# Designing a minibinder against the thioesterase YigI

The target was the medium/long-chain acyl-CoA thioesterase YigI.

Target sequence: MNFKPKFSDFKQKVEASFHRQKFMELINAKLVDVKPGYCEIQIPYNASLTQQHGFFHAGIISTIADNAAGYAAFSLMEEHSSVLTVEFKLNLMSPGDGDLLIGKANVLKNGKTLTICRSEVFIRKNGKEKLCAASQTTLIELKNKPDK

Starting binder: GNSEEFFRLLQQLVRELMRLIEEAFEGGISSAEFERRFKEIVERFASQSDLDEDDKELMYEVVEDLLDFAYEDKGMDEDLYEDLMEFLKIIFGR

Modelled complex:
Amino acid sequence: MNFKPKFSDFKQKVEASFHRQKFMELINAKLVDVKPGYCEIQIPYNASLTQQHGFFHAGIISTIADNAAGYAAFSLMEEHSSVLTVEFKLNLMSPGDGDLLIGKANVLKNGKTLTICRSEVFIRKNGKEKLCAASQTTLIELKNKPDK
Amino acid sequence: GNSEEFFRLLQQLVRELMRLIEEAFEGGISSAEFERRFKEIVERFASQSDLDEDDKELMYEVVEDLLDFAYEDKGMDEDLYEDLMEFLKIIFGR
């Protein structure tokens, strides 16, 4: 899909928004790539982000899926818009057992007001990547309600 | 304008309609049952008091986007899509 962003400096807008989130800093999330209607975030393994068996906590998996979708949608929105997640569904498909969590989101539908995204979350272990979760997110554009 | 109360209403509308769309795609409710439930949901939300013209415009756009999603991405029947789009235009005075 070849989406056209409404704001030419969409990449800088997304980067600024991402770095304003203290939670992204707390979990050591990295914004890896932003394209029109696409976003990739990565979170390196840390024992503080794990559940009782040492795998990535489902909360972290859901966070990376939701944030990647939000920024994929945000990349297409007007300069002075903000984005609100309206609905989010997550399917956990295999354990988050690895050294790197990779969230990739693509816009499926770029409507006048709603954006619908698919996120795929991969876990990397010993150089191999495996799909561990997938989600669908519905987001609403809040025009003239700036992100900051 | 669009108040915080209106945005909460809009979120509820989106949640109900998206749930219905997913049920149709996965579980196979009939086209007739989908149409009946879709109309009931839209009529209920569109009839809320204190909706100004900006609220109605945004609500229309949201439902239109969801119908387009159901048709383009979920494979909704074209005749059903056209019937529901006409219904939507009538409900919102378009």

Every structure and every verdict on binding here came from computation, not measurement.

## Helices 1 and 3

Round 1 made the binder swaps F7Y/M18V/E61L, and predicted binding was about unchanged. Tyrosine lay against target L142 as phenylalanine had. The shorter V18 kept target E87 but lost I116, while L61 gave up packing on target K112 and a hydrogen bond to T113. Those contacts appeared dispensable, and the starting design stayed.

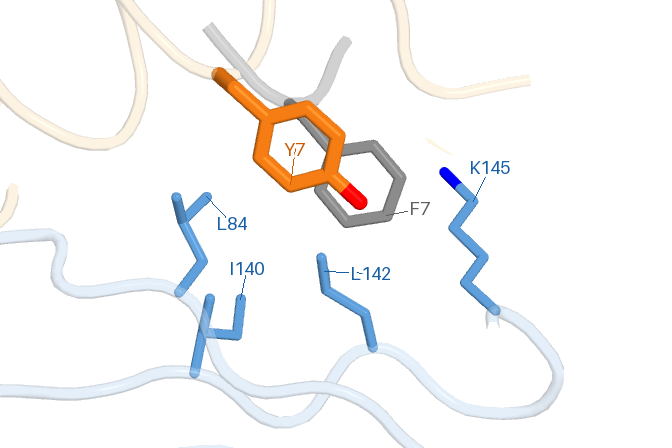
F7Y beside target L84, I140 and L142, with the old side chain gray, the new one orange and target residues blue. Here and below, any dashes link polar atoms that lie close in one sampled model; the text counts only contacts that most of the models share.

Round 2 tried L10F/Q11H/E61F, which was predicted to impair binding severely. Position 10 lost target I140 and position 61 its hydrogen bond to target T113, although H11 bonded to the backbone of target V86. Since round 1 had tolerated losing the T113 bond, poorly fitting aromatic rings were a plausible cause.

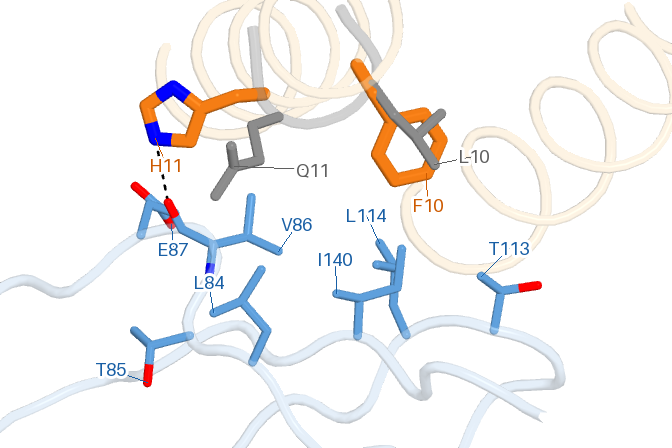
Q11H and L10F near target V86 and I140.

With D73E/K74H in round 3, expected affinity hardly moved. The original residues only brushed target L108, K109 and Q136, and their replacements touched even less, so there was probably little to lose.

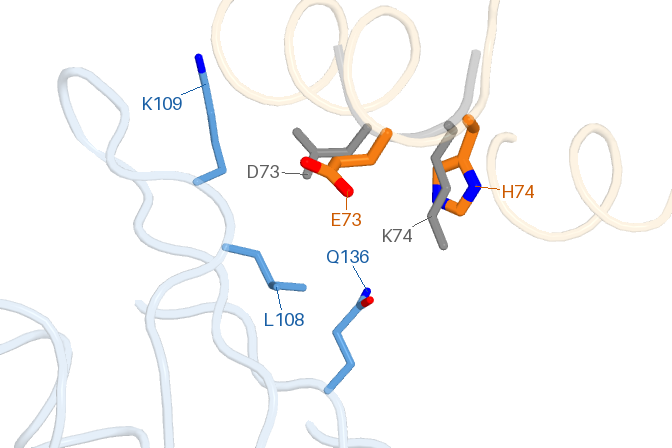
D73E and K74H beside target L108, K109 and Q136.

## Around the target's 111–113 loop

Round 4 introduced D65E/E72Q, and the modelled interface deteriorated. Binder D65 had hydrogen-bonded to the backbone of target K112, T113 and L114, as carboxylates often do with a loop's amides. The longer glutamate kept these bonds but no longer rested against L114. Meanwhile, Q72 reduced a salt bridge with target K109 to a hydrogen bond. Either change could have mattered.

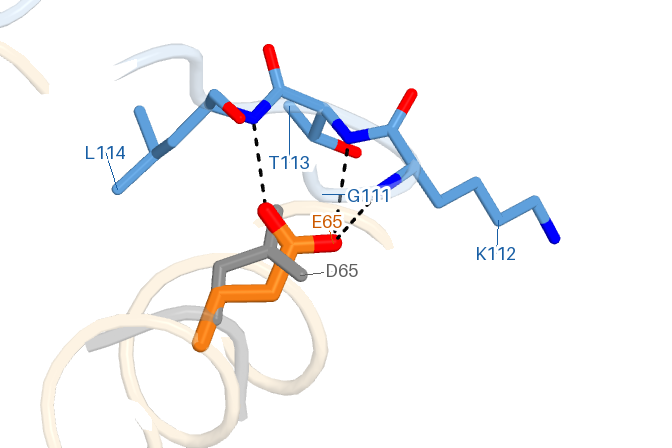
D65E at target G111, K112, T113 and L114.

In round 5, E61S/E64L/F69R left the design about as likely to bind, by the model, and was not kept. Serine preserved the hydrogen bond to target T113, and position 64 lost only a glancing contact with target K112. R69 left target K109 but still met I116, perhaps through its aliphatic stem.

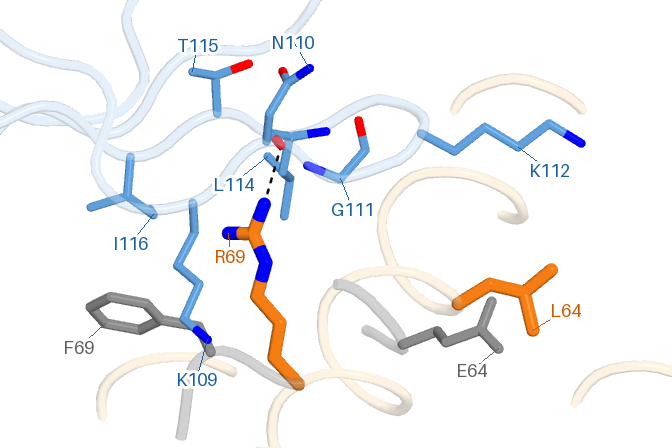
F69R and E64L near target K109, K112 and I116.

Round 6 tested L58H/D65G, and predicted binding was far weaker. Glycine, lacking a side chain, lost the hydrogen bonds to the target loop, while H58 left target T113 for K143 and K145. The whole binder shifted, suggesting that D65 had anchored it, though neither swap was tested alone.

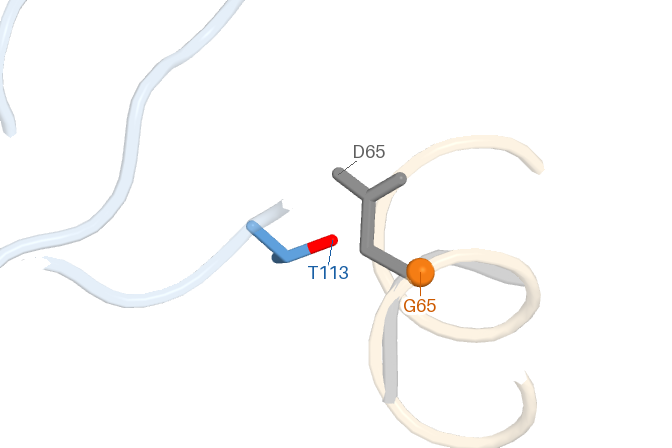
D65G near target T113, with the old binder laid onto the new pose.

## The hydrophobic patch and its flanking lysines

Round 7 brought S3D/L10I, which was predicted to improve binding. Binder S3 had no lasting partner, whereas D3 formed a salt bridge with target K145. I10 only grazed target V86 and I140, where leucine had packed against I140. The new charge pair was the more obvious explanation, though not an isolated one. Both swaps entered the best design so far.

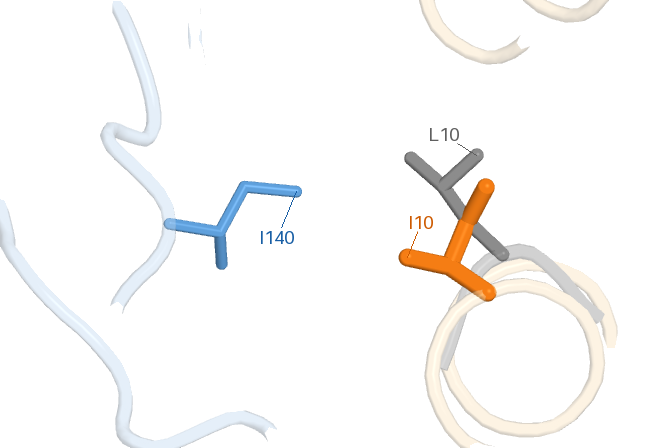
L10I beside target I140.

Round 8 added V62S/D68E, and the modelled interface improved. Serine stayed against target L114, as valine had. D68 had scarcely reached target K109, but glutamate, one methylene longer, made a salt bridge with it. That reach may have helped, as may the packing binder M18 gained on target I116. Both swaps were carried forward.

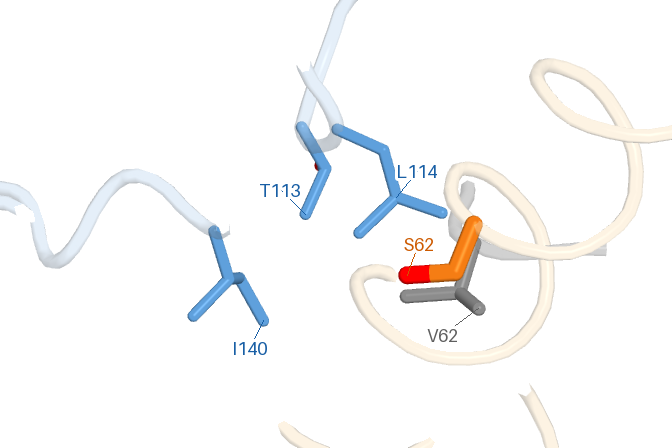
V62S among target T113, L114 and I140.

## Helix 3 along target K109 to I116

In round 9, E61R/D65E was expected to reduce affinity sharply. R61 lost the contacts with target K112 and T113 and put a positive charge near that lysine. E65 again kept the backbone bonds without packing on target L114. The salt bridges from binder E64 to target K112 and from binder E68 to target K109 also disappeared, hinting at a disturbed fit along the helix.

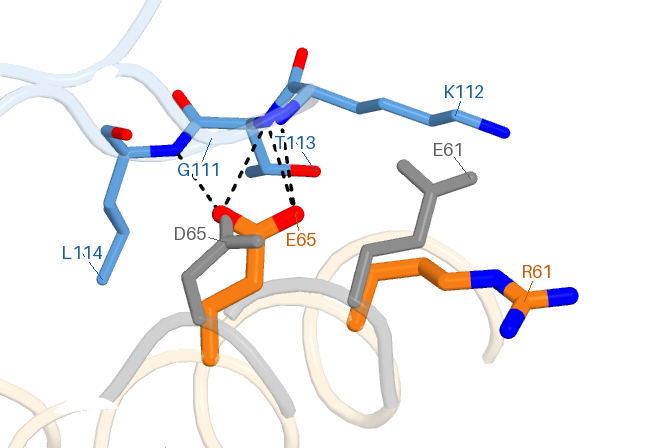
D65E and E61R at target G111, K112, T113 and L114.

Round 10 combined D65R/E72K/K74R and made the design much less likely to bind, by the model. The binder could not be placed reliably, so its new contacts were unknown. Reversing the charges that had faced the target's loop backbone and K109 plausibly turned attraction into repulsion.

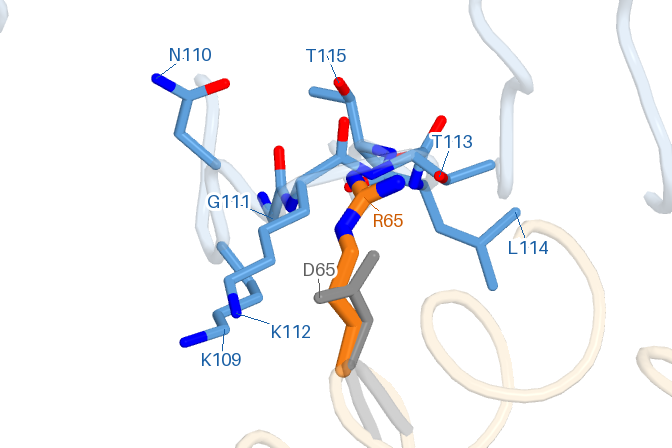
D65R near target K109, K112 and T113, with the variant laid onto the earlier design's pose.

After F69L/E72D in round 11, predicted binding was weaker. Leucine kept target K109 but lost I116, which the phenyl ring had covered, and D72 lost the salt bridge to K109. Both replacements may simply have been too short.

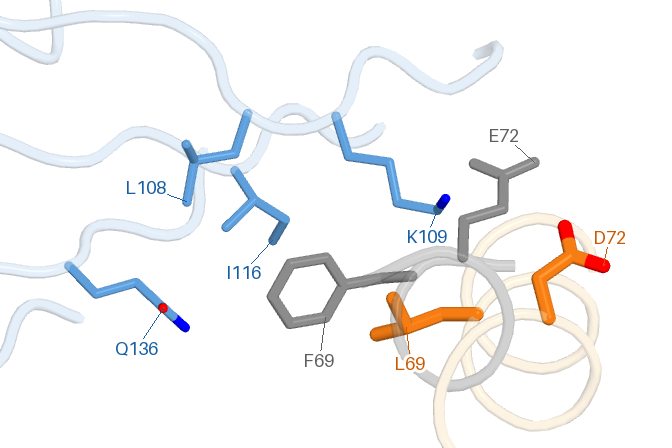
F69L and E72D beside target L108, K109 and I116.

Round 12 paired E22P/F69Y, and the modelled interface deteriorated. Tyrosine retained the ring's packing and added a hydrogen bond to target Q136. Proline, however, removed the salt bridge that binder E22 by then made with target K89, and binder M18 came off target I116. Proline may have distorted helix 1, but the tyrosine could not be cleared of blame.

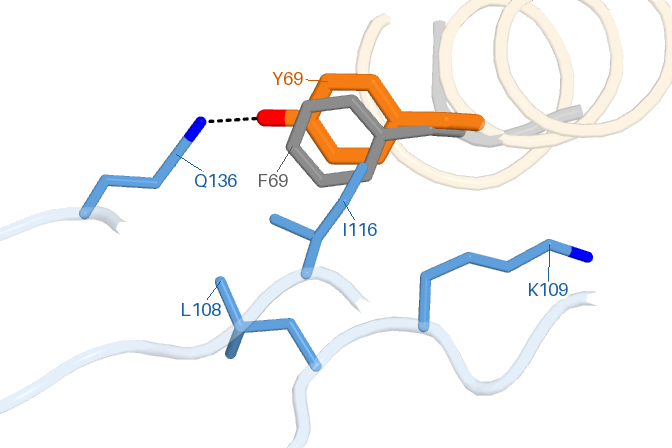
F69Y near target K109, I116 and Q136.

## The binder's surface and contact face

Round 13 made the swaps N2S/I90E, with no real change in expected affinity. Neither position held a stable contact with the target before or after, and the pair was dropped.

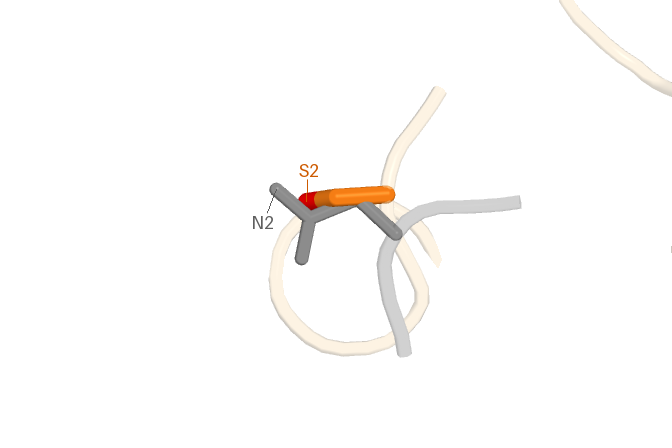
N2S, with no target residue near enough to be drawn.

In round 14, D65N/L66R was predicted to impair binding greatly. No dependable model of the complex emerged. Asparagine removed the charge facing the target loop, and arginine put a long, charged side chain where leucine had met target L114. Either could have upset the fit.

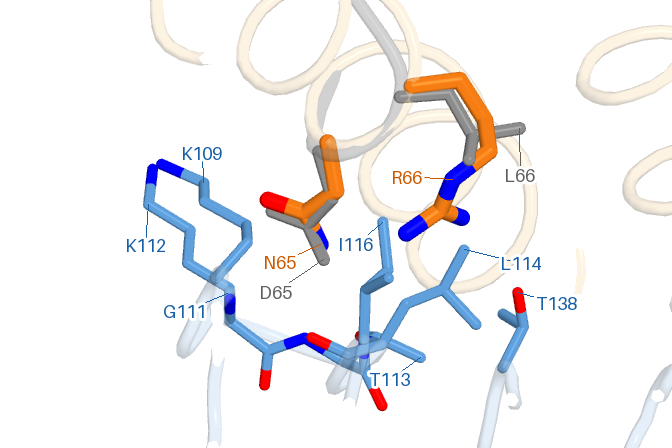
D65N and L66R near target K112, T113 and L114, with the variant laid onto the earlier design's pose.

Round 15 tried E43R/S49P/D54E, and predicted binding held level. None of these residues, old or new, engaged the target consistently. The best design so far remained that of round 8.

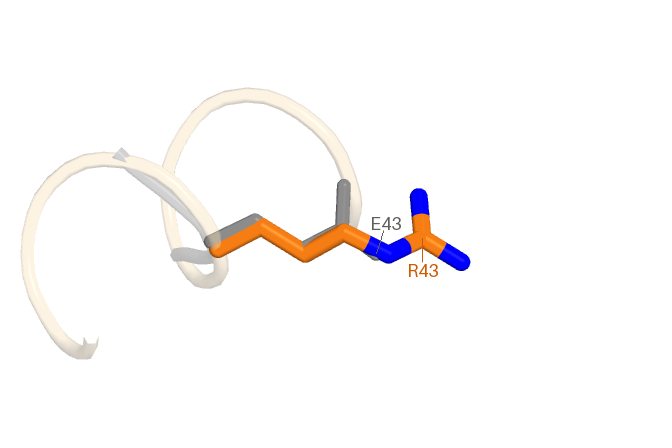
E43R, with no target residue close enough to show.

Round 16 introduced R15T/L20A/D73V, which was expected to enhance affinity. Unlike the arginine, T15 lightly touched target V86 and E87. Position 20 stayed out of contact, and position 73 still skimmed target L108. Binder F69 gained packing against target Q136, but otherwise the contacts explained little. All three swaps were kept.

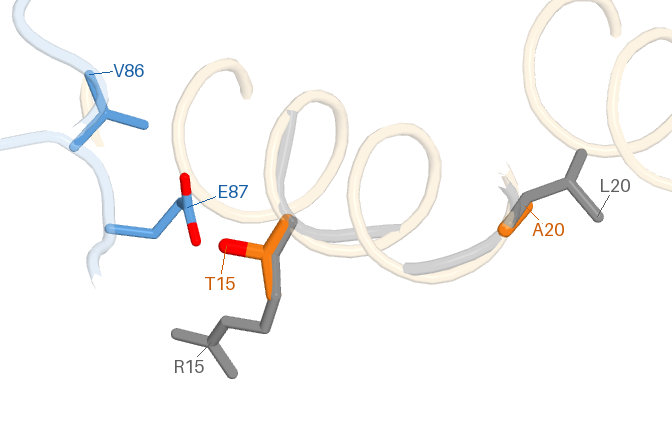
R15T and L20A, shown with target V86 and E87.

## Helix 1 on the strands, position 61 at the loop

With F7V/E61M in round 17, the modelled interface was about as good as before, and the swaps were not adopted. Valine gave up the ring's packing on target L84 and I140. Methionine lay against target K112 and T113 without glutamate's hydrogen bond, while binder S62 gained a bond to T113, possibly compensating.

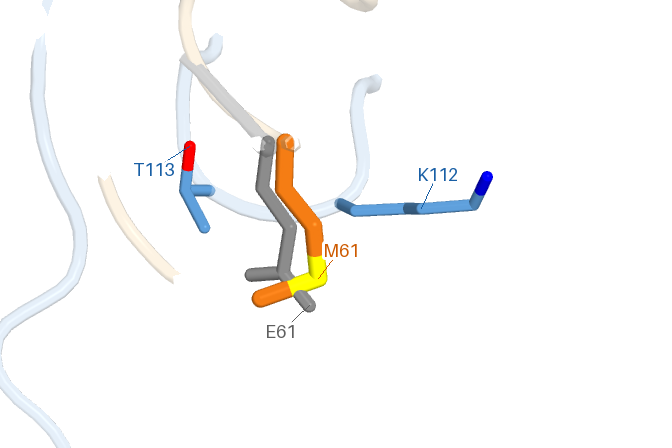
E61M beside target K112 and T113.

Round 18 tested V14W/E61Y, and predicted binding became far weaker. V14 had nestled among target V86, L114 and T138; tryptophan traded T138 for I140, and binder F7, D65 and F69 each lost some packing. Y61 also lost the hydrogen bond to target T113. The bulky indole may have wedged the surfaces apart, although an aromatic residue at 61 had also accompanied the large decline in round 2.

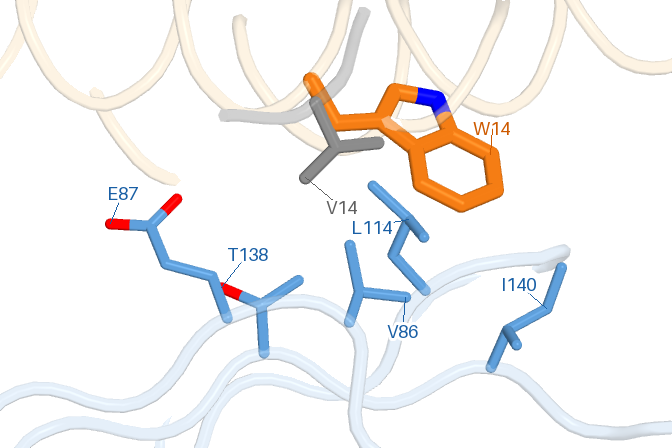
V14W among target V86, L114, T138 and I140.

## The whole interface

The best design overall came from round 16. It carried S3D/L10I/R15T/L20A/V62S/D68E/D73V, its interface was modelled with confidence, and its predicted binding was far stronger than that of the start.

Final binder: GNDEEFFRLIQQLVTELMRAIEEAFEGGISSAEFERRFKEIVERFASQSDLDEDDKELMYESVEDLLEFAYEVKGMDEDLYEDLMEFLKIIFGR

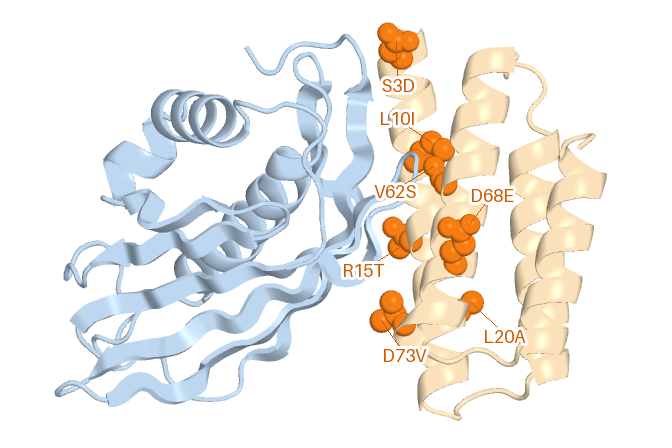
The final complex, with the target pale blue, the binder pale orange and side chains that differ from the start as orange spheres.

The predictions favored aspartate at binder position 65, hydrogen-bonded to the backbone of target K112, T113 and L114. Every variant that replaced it fared worse, even with glutamate, though each carried other swaps too. Against the target's strands they favored a largely hydrophobic face: a compact V14 among target V86, L114 and T138, L66 on target L114, and the ring of F69 across target L108, K109, I116 and Q136. Binder Q11 added a hydrogen bond to the backbone of target V86.

Around that face, the favored designs had acidic side chains long enough to reach the target's lysines: binder D3 for K145, E64 for K112, and E68 and E72 for K109. Binder positions 7, 18 and 62 accepted smaller residues, and 61 tolerated leucine, serine or methionine. Judging from combined swaps, the predictions argued against aromatic bulk at binder positions 10, 14 and 61, positive charge at 61, 65, 66 and 72, shorter side chains at 69 and 72, and proline at 22 in helix 1.